User: How can a small helical protein cover a site where oily side chains lie among charged and polar ones, spread over helices and loops? The target is the late competence development protein ComFB from Marinitoga, and the binder has 72 residues.

Target: MIIEKYHITNVMEHIVEEITNEMFAMPNIDMCICDRCRADVIALALNHLHPKYVVTEKGRLYSELQNYTFQTRAEVLTEVLKAMEKVKEHPSHPKEESIYRNEENIDLDELEKHFENISNNKKNK

Starting binder: MMSKKERKQALIRLVMVEVQIEQAKELIEKLEKDEDADKEVLKFLKKHLKNLEEKFDEIEEKLEKDTEEKNQ

Predicted complex (target, then binder):
């Protein structure tokens, strides 16, 4: 919402969007990554969070977004994770239309070396 | 016995679950030091960490079995 040069913005919208996008970018995400599912997660998470309205001029919003606390991050992550579980079980589209994250172009040899280190550490414990 | 593609997918999932475990542990540690932390949020994150650790163990066990089968 805009009044003259002033923008009235719910900061939680940006924080929820940021954290949701981080989760959806993960290679191990086990749900549909389509735009509708992502939007449903964001909306559902926002409905469980108290809005935090700020008045900004252009540019100042970035400063406000960088000042959120560990408590705020934990609250948002919690609601995003809960929302992801609900949307995963009940997407707004038929489950057959789901799209999933493609594999990363990660070197298989590096993955195997990492796993060998994990296995060796367990055997040495 | 896993295909080459299935094994690569499991390895990727193992690494990413490991990252998620470290992130959850860090956040929980910081919240436990904060007297004003929401106890319900902390309880949820601890349950989430437990679920991640169970998923890690499941994936690791499947990979170990696959490695043993391919070495025989």
């Amino acid at each position: 919402m805009i009044i003259e040069k002033y923008h009235i913005t719910n900061v939680m919208e940006h924080i929820v969007e940021e954290i949701t996008n981080e989760m959806f970018a993960m290679p191990n995400i086990d749900m549909c990554i389509c735009d509708r599912c992502r939007a449903d997660v964001i909306a559902l998470a926002l409905n469980h969070l108290h809005p935090k309205y700020v008045v900004t001029e252009k540019g100042r919003l970035y400063s406000e977004l960088q000042n959120y606390t560990f408590q705020t991050r934990a609250e948002v992550l919690t609601e995003v994770l809960k929302a992801m579980e609900k949307v995963k079980e009940h997407p707004s589209h038929p489950k057959e239309e789901s799209i999933y994250r493609n594999e990363e172009n990660i070197d298989l040899d590096e993955l195997e070396k990492h796993f060998e280190n994990i296995s060796n550490n367990k055997k040495n414990k | 016995m896993m295909s080459k593609k299935e094994r690569k997918q499991a390895l990727i999932r193992l690494v990413m679950v490991e990252v998620q475990i470290e992130q959850a542990k860090e956040l929980i540690e910081k919240l436990e030091k904060d007297e004003d932390a929401d106890k319900e949020v902390l309880k949820f994150l601890k349950k989430h960490l437990k679920n991640l650790e169970e998923k890690f163990d499941e994936i690791e066990e499947k990979l170990e079995k696959d490695t043993e089968e391919k070495n025989q």

Advisor: It has to bury the nonpolar surface without stranding polar groups away from water. The binder's first helix runs past the target's M26, P27 and N28 loop and its L111, H114 and F115. The second touches the target's A74, T78 and L81, along with F115, I118 and K122. Nothing here comes from an assay: the structures and all effects on binding are a model's predictions. Each variant is compared with the reference, the best binder so far.

User: What happens with H48R and E60M in the binder's second helix?

Advisor: Predicted binding is stronger, and this variant becomes the reference. Position 60 trades a salt bridge with the target's K122 for methionine packing against its F115, I118 and S119, while R48 touches target L81 as histidine does. The added nonpolar burial plausibly outweighs the lost charge pair, though either replacement could contribute.

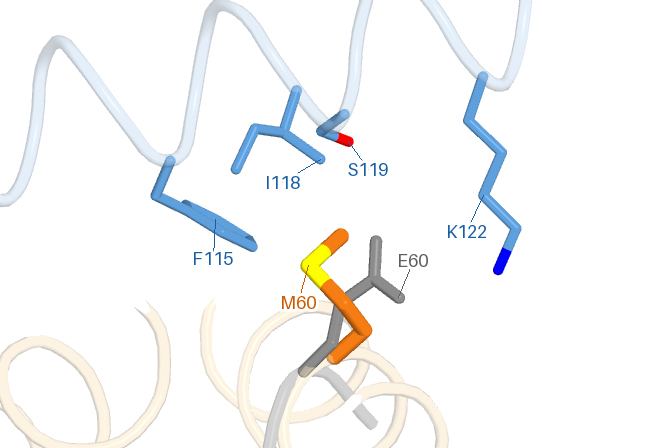
E60M beside target F115, I118, S119 and K122, with the old side chain gray, the new one orange and target residues blue. Only one of the repeated predictions is pictured each time, with dashes for its possible hydrogen bonds; the description keeps to bonds found in a majority of the models.

User: What about R13N with L45F?

Advisor: The modelled interface improves, and both are carried forward. In the second helix, L45 only grazes the target's A74, L77 and T78, whereas the larger phenylalanine rests against them, probably filling spare room. Position 13, in the first helix, hardly reaches target N28 with either side chain.

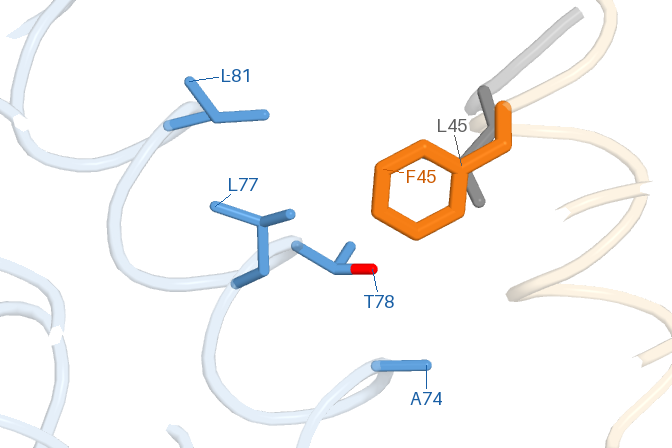
L45F with target A74, L77, T78 and L81.

User: And N13Y with Q20E, both in the first helix?

Advisor: This variant ranks far lower. Tyrosine makes fuller contact with the target's N28, and E20 lies against its M26 as glutamine does. A negative charge beside that nonpolar side chain may be costly, but the contacts offer no clear explanation.

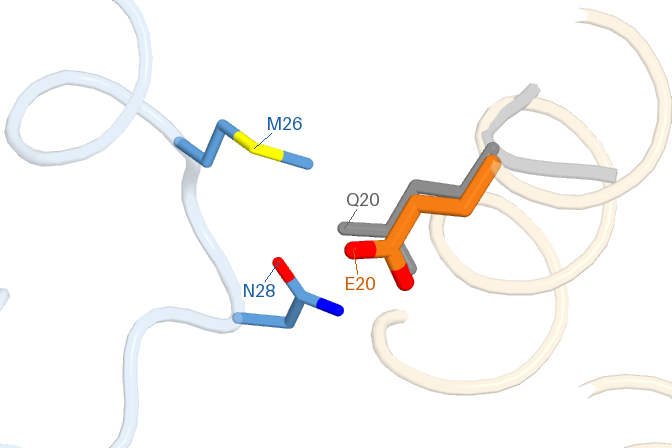
Q20E with target M26 and N28.

User: How do V15T and E64H fare?

Advisor: Predicted binding is much weaker. In the first helix, V15 sits against the target's L111 and H114, while the more polar threonine contacts its N28 instead. In the second, E64 touches target F115, hydrogen-bonds to S119 and pairs with K122; histidine merely brushes target K123. Either loss could matter.

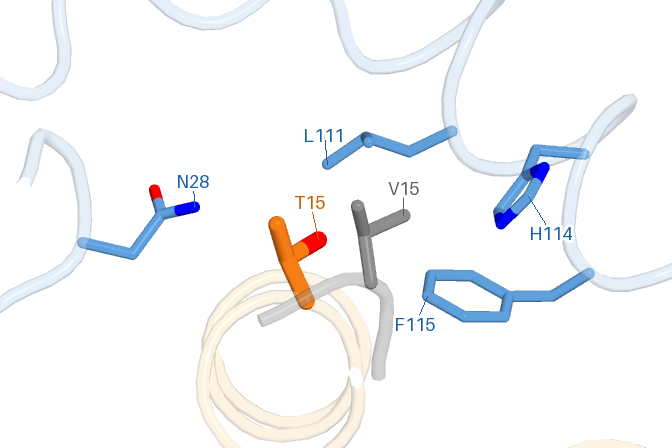
V15T with target N28, L111, H114 and F115.

User: Suppose the first helix takes L11I and I12F.

Advisor: The pair is computed to be strongly unfavorable. I11 keeps leucine's target partners, L111, E112 and F115. F12 extends beyond the target's P27 and I106 to its N28, E103 and L111, but the binder's E18 loses its hydrogen bond to target H114. The bulky ring or the new branching may disturb how the helix sits.

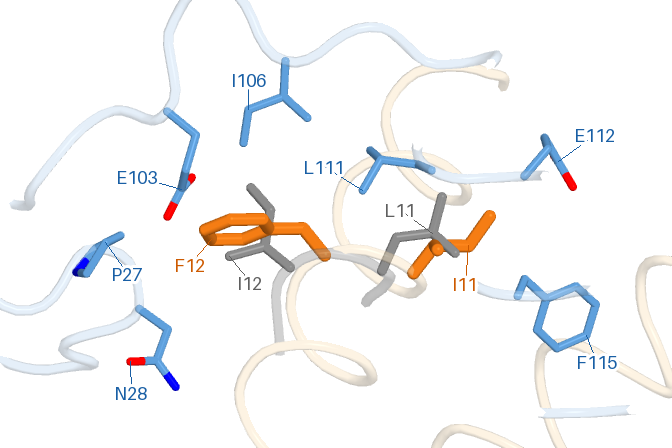
I12F and L11I with target P27, N28, E103, I106, L111, E112 and F115.

User: What do F45S and F56Y do in the second helix?

Advisor: The modelled interface deteriorates sharply. Small, polar serine gives up the ring's packing on the target's A74, L77 and T78. Tyrosine at 56 scarcely reaches target I118, which phenylalanine lies against. Both changes reduce nonpolar contact, a likely cause.

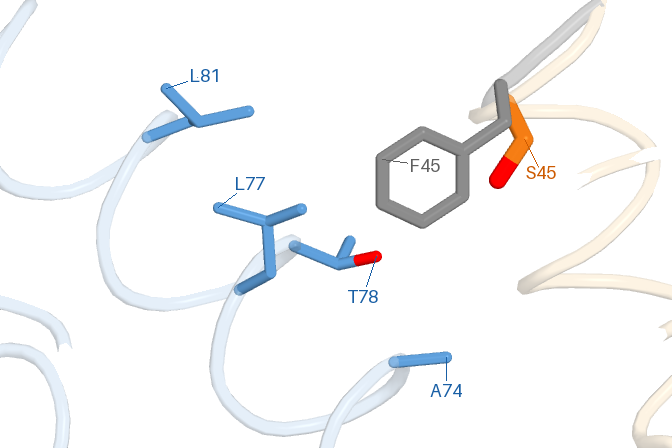
F45S with target A74, L77, T78 and L81.

User: And methionine at two positions, R7M and E64M?

Advisor: The ranking is about the same, so the reference stays. Position 7, early in the first helix, loses its salt bridge to the target's E112. M64 retains contact with target F115 but no longer bonds to S119 or K122. These polar links seem dispensable, perhaps because water competes for them.

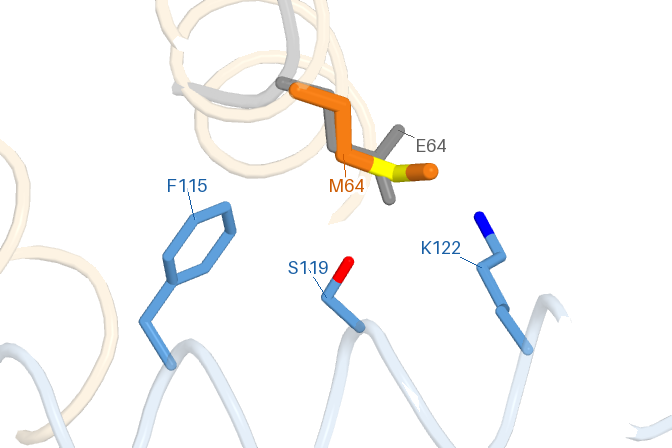
E64M with target F115, S119 and K122.

User: What about E18I and L27D in the first helix?

Advisor: Predicted binding is far weaker. Isoleucine abandons the hydrogen bond to the target's H114 and touches its I118 instead. Aspartate keeps contact with target F70 but loses A74, and brings a charge onto a nonpolar patch. Both are plausible penalties.

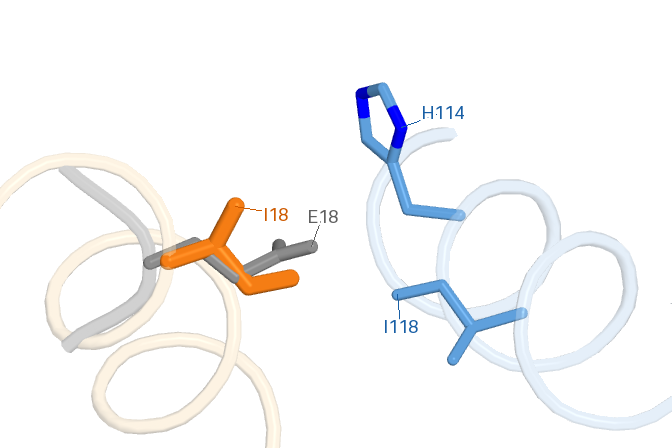
E18I with target H114 and I118.

User: How does N13Y do alongside L27F?

Advisor: It ranks lower. Y13 now meets the target's D30, and F27 adds target L77 to leucine's F70 and A74. Meanwhile, the binder's I12 leaves target P27 and its V15 leaves target H114. Larger side chains may gain local contact at the expense of the fit elsewhere.

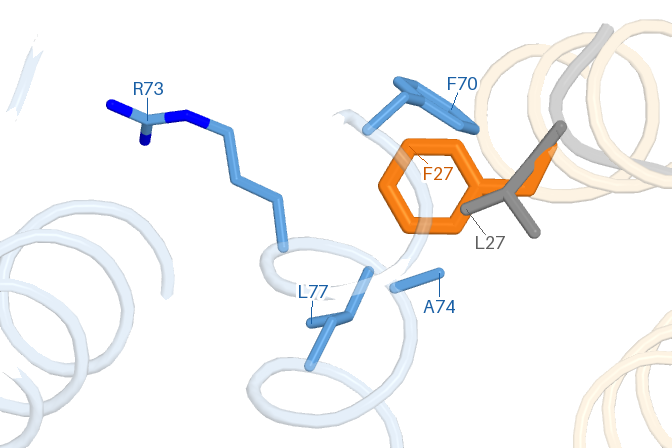
L27F with target F70, R73, A74 and L77.

User: And M16I with E18D?

Advisor: This first-helix pair is computed to be unfavorable. Isoleucine keeps the target's P27 and N28 but no longer reaches its M26. Aspartate preserves the hydrogen bond to target H114 without glutamate's additional packing there. Both side chains are shorter, so reach may be the problem.

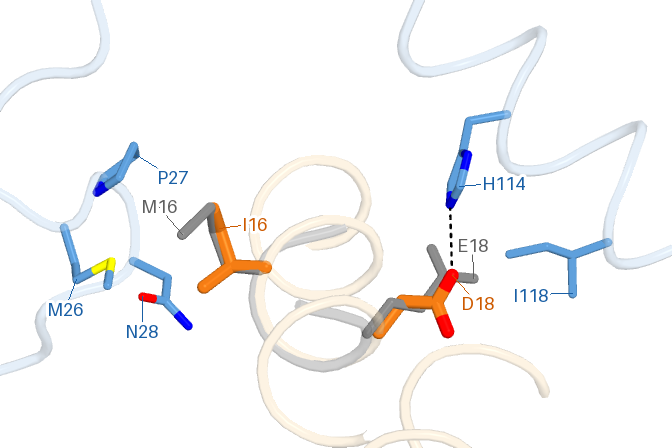
M16I and E18D with target M26, P27, N28, H114 and I118.

User: What comes of L27I and K30R?

Advisor: The modelled interface improves, making this the reference. Both first-helix positions still touch the target's F70, although I27 loses target A74 and the binder's F45 loses target T78. The contacts do not explain the gain. Isoleucine's shape or arginine's flat, charged tip might suit the F70 ring better.

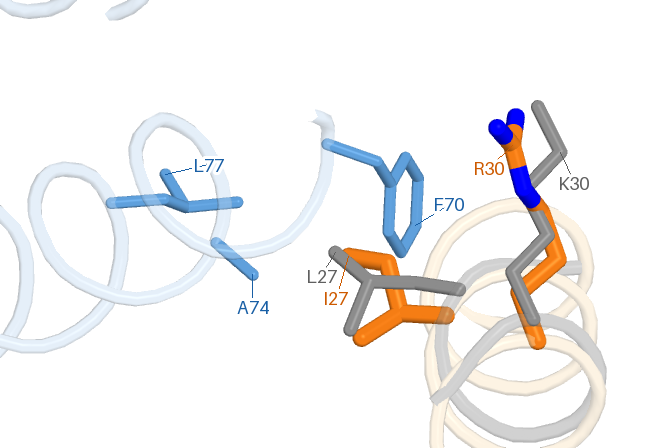
L27I and K30R with target F70, A74 and L77.

User: Do D34M and E68A change anything?

Advisor: Predicted binding is essentially unchanged, and neither is kept. Position 34, in the binder's loop, goes from no lasting contact to grazing the target's Q71, which also gains a hydrogen bond to the backbone of binder D38. Position 68, in the second helix, stays clear of the target. Both appear peripheral.

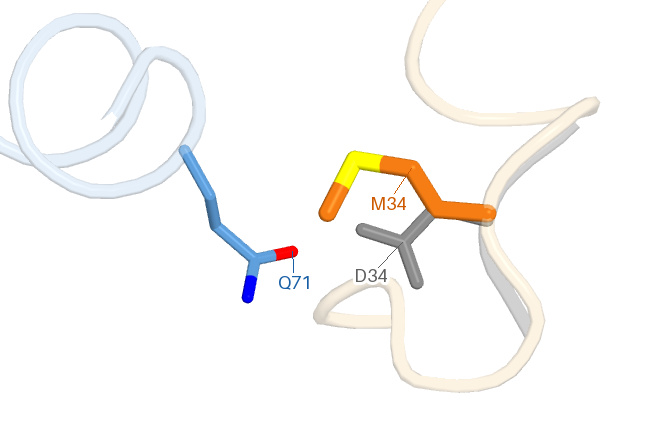
D34M with target Q71.

User: What about F44H and F56L in the second helix?

Advisor: The variant ranks much lower. F44 spans the target's T78, L81 and K82, whereas the smaller, more polar histidine holds only T78. Leucine at 56 loses target I118. Large nonpolar rings seem useful for bridging to the target here, though their separate contributions are unknown.

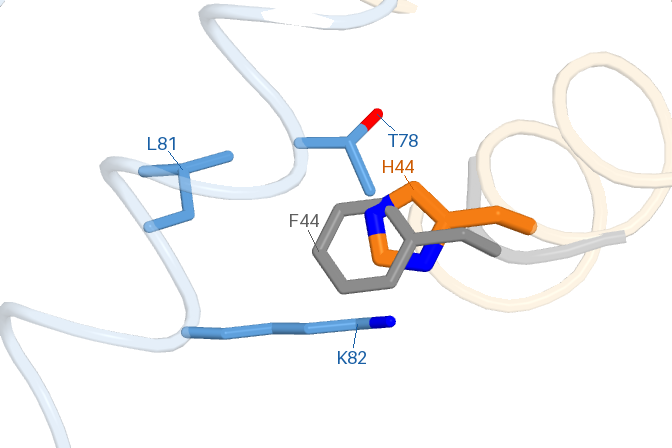
F44H with target T78, L81 and K82.

User: And Q20E together with L63W?

Advisor: Predicted binding is weaker. E20 stays on the target's M26 and adds a hydrogen bond to its N28. In the second helix, tryptophan keeps leucine's contact with target F115, reaches E116 and hydrogen-bonds to E112. However, binder F56 leaves target I118 and binder V15 leaves target H114. This rearrangement, or the charge at 20, may outweigh the new bonds.

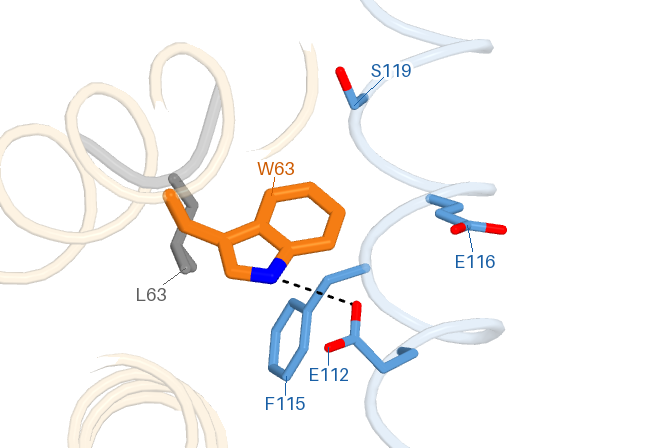
L63W with target E112, F115, E116 and S119.

User: How do Q23L and I27L compare with the reference?

Advisor: The modelled interface deteriorates. In the first helix, Q23 just brushes the target's L77, and leucine there finds no stable partner. L27 touches target F70 as isoleucine does, and binder F45 regains target T78. These small shifts leave the decline unexplained.

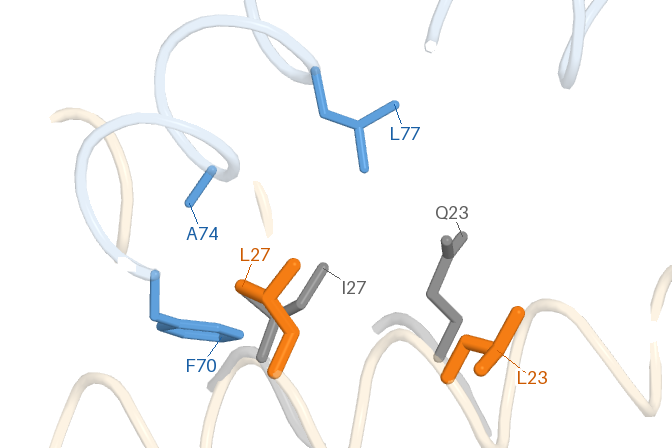
I27L and Q23L with target F70, A74 and L77.

User: What happens with R48Q and M60L?

Advisor: Together they are computed to be unfavorable. Glutamine makes only marginal contact with the target's L81, where arginine packs. Leucine keeps target F115 and I118 but loses S119. Long, flexible side chains probably cover these surfaces better.

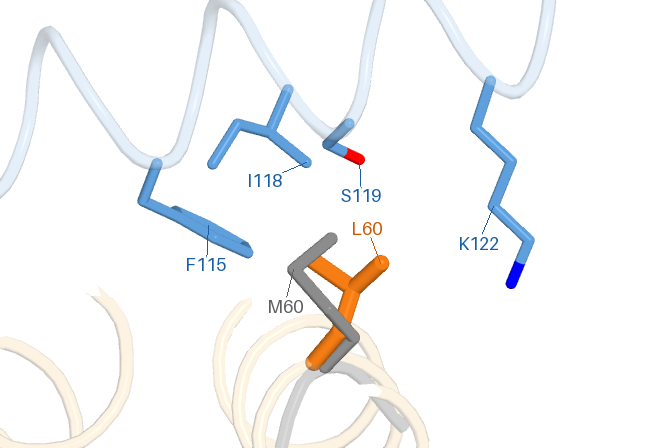
M60L with target F115, I118, S119 and K122.

User: And R7Y with Q23R?

Advisor: The variant ranks about level with the reference, which stays. Tyrosine replaces the salt bridge to the target's E112 with a hydrogen bond and packing, while R23 loses the faint contact with target L77. Position 7 again seems tolerant.

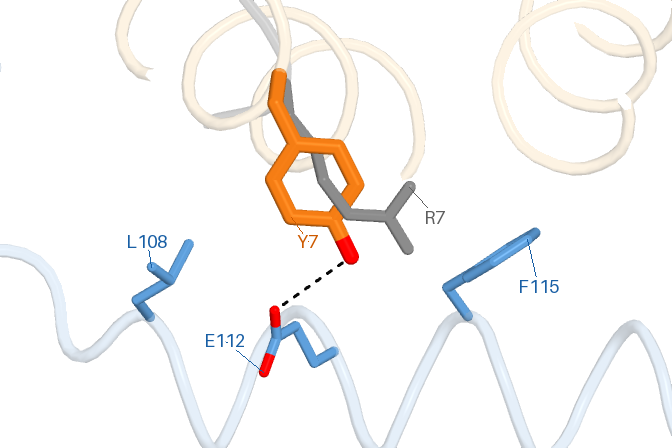
R7Y with target L108, E112 and F115.

User: What if I27L is paired with E64I?

Advisor: Predicted binding is weaker. L27 still touches the target's F70, and I64 keeps target F115 but loses the bonds to S119 and K122. The variant with M64 loses those bonds without a net penalty, so leucine at 27 or isoleucine's branching at 64 is more suspect. Both variants carrying I27L rank lower, though neither isolates it.

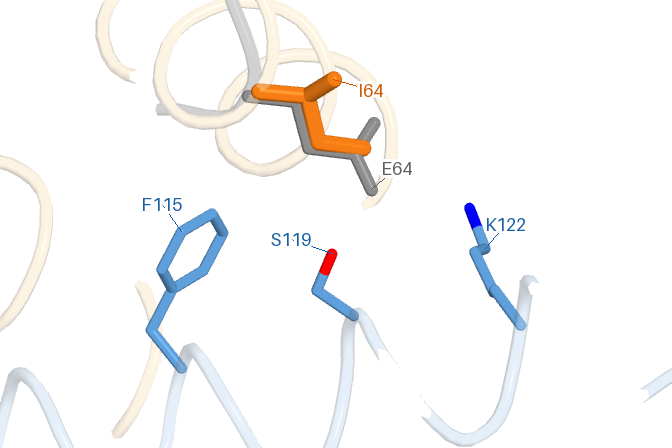
E64I with target F115, S119 and K122.

User: How about R30Y and D34Y?

Advisor: The modelled interface deteriorates. Tyrosine at 30 contacts the target's F70 as arginine does, but the neighboring binder L31 loses its hold on that ring. Y34 makes no lasting target contact. An aromatic at 30 may interfere with the packing around F70.

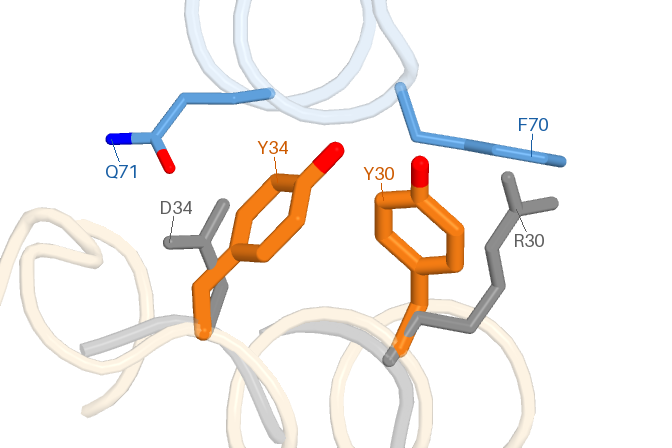
R30Y and D34Y with target F70 and Q71.

User: Which design is best overall?

Advisor: It is the reference carrying R13N, L27I, K30R, L45F, H48R and E60M. It ranks far higher than the starting binder, and its interface is predicted with confidence.

Final binder: MMSKKERKQALINLVMVEVQIEQAKEIIERLEKDEDADKEVLKFFKKRLKNLEEKFDEIMEKLEKDTEEKNQ

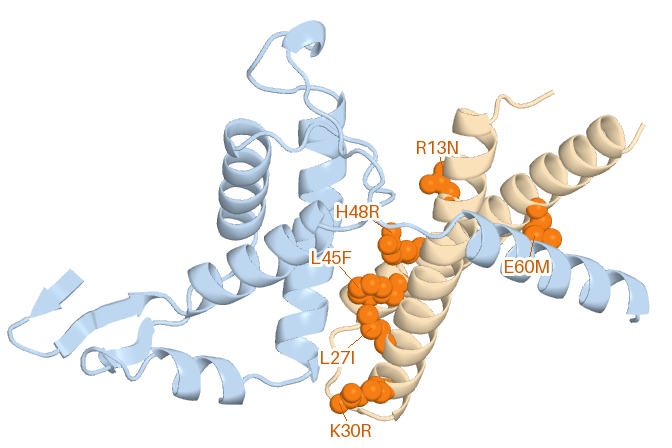
The whole final complex, with the target pale blue, the binder pale orange and side chains that differ from the start as orange spheres.

User: So what does this target want from a binder?

Advisor: The predictions favor well-fitted nonpolar packing along both binder helices, although the paired replacements make individual preferences inferences. In the second helix, that means phenylalanines at 44 and 45 against the target's A74 to K82 stretch, and a long arginine at 48 over its L81. Binder F56, M60 and L63 cover the patch around target F115 and I118.

In the first helix, the predictions favor aliphatic L11, I12 and V15 against the surface formed by the target's P27, I106, L111, H114 and F115. They also favor M16 and a neutral Q20 at the target's M26 loop, and E18 for both bonding and packing with target H114. Binder I27, R30 and L31 gather around target F70.

Binder positions 7 and 68 look tolerant, and the salt bridges appear negotiable. The changes to avoid are smaller or more polar side chains at the main packing positions, negative charge at 20 or 27, and extra aromatic bulk at 12, 13, 27, 30 or 63, where added contact does not bring stronger predicted binding.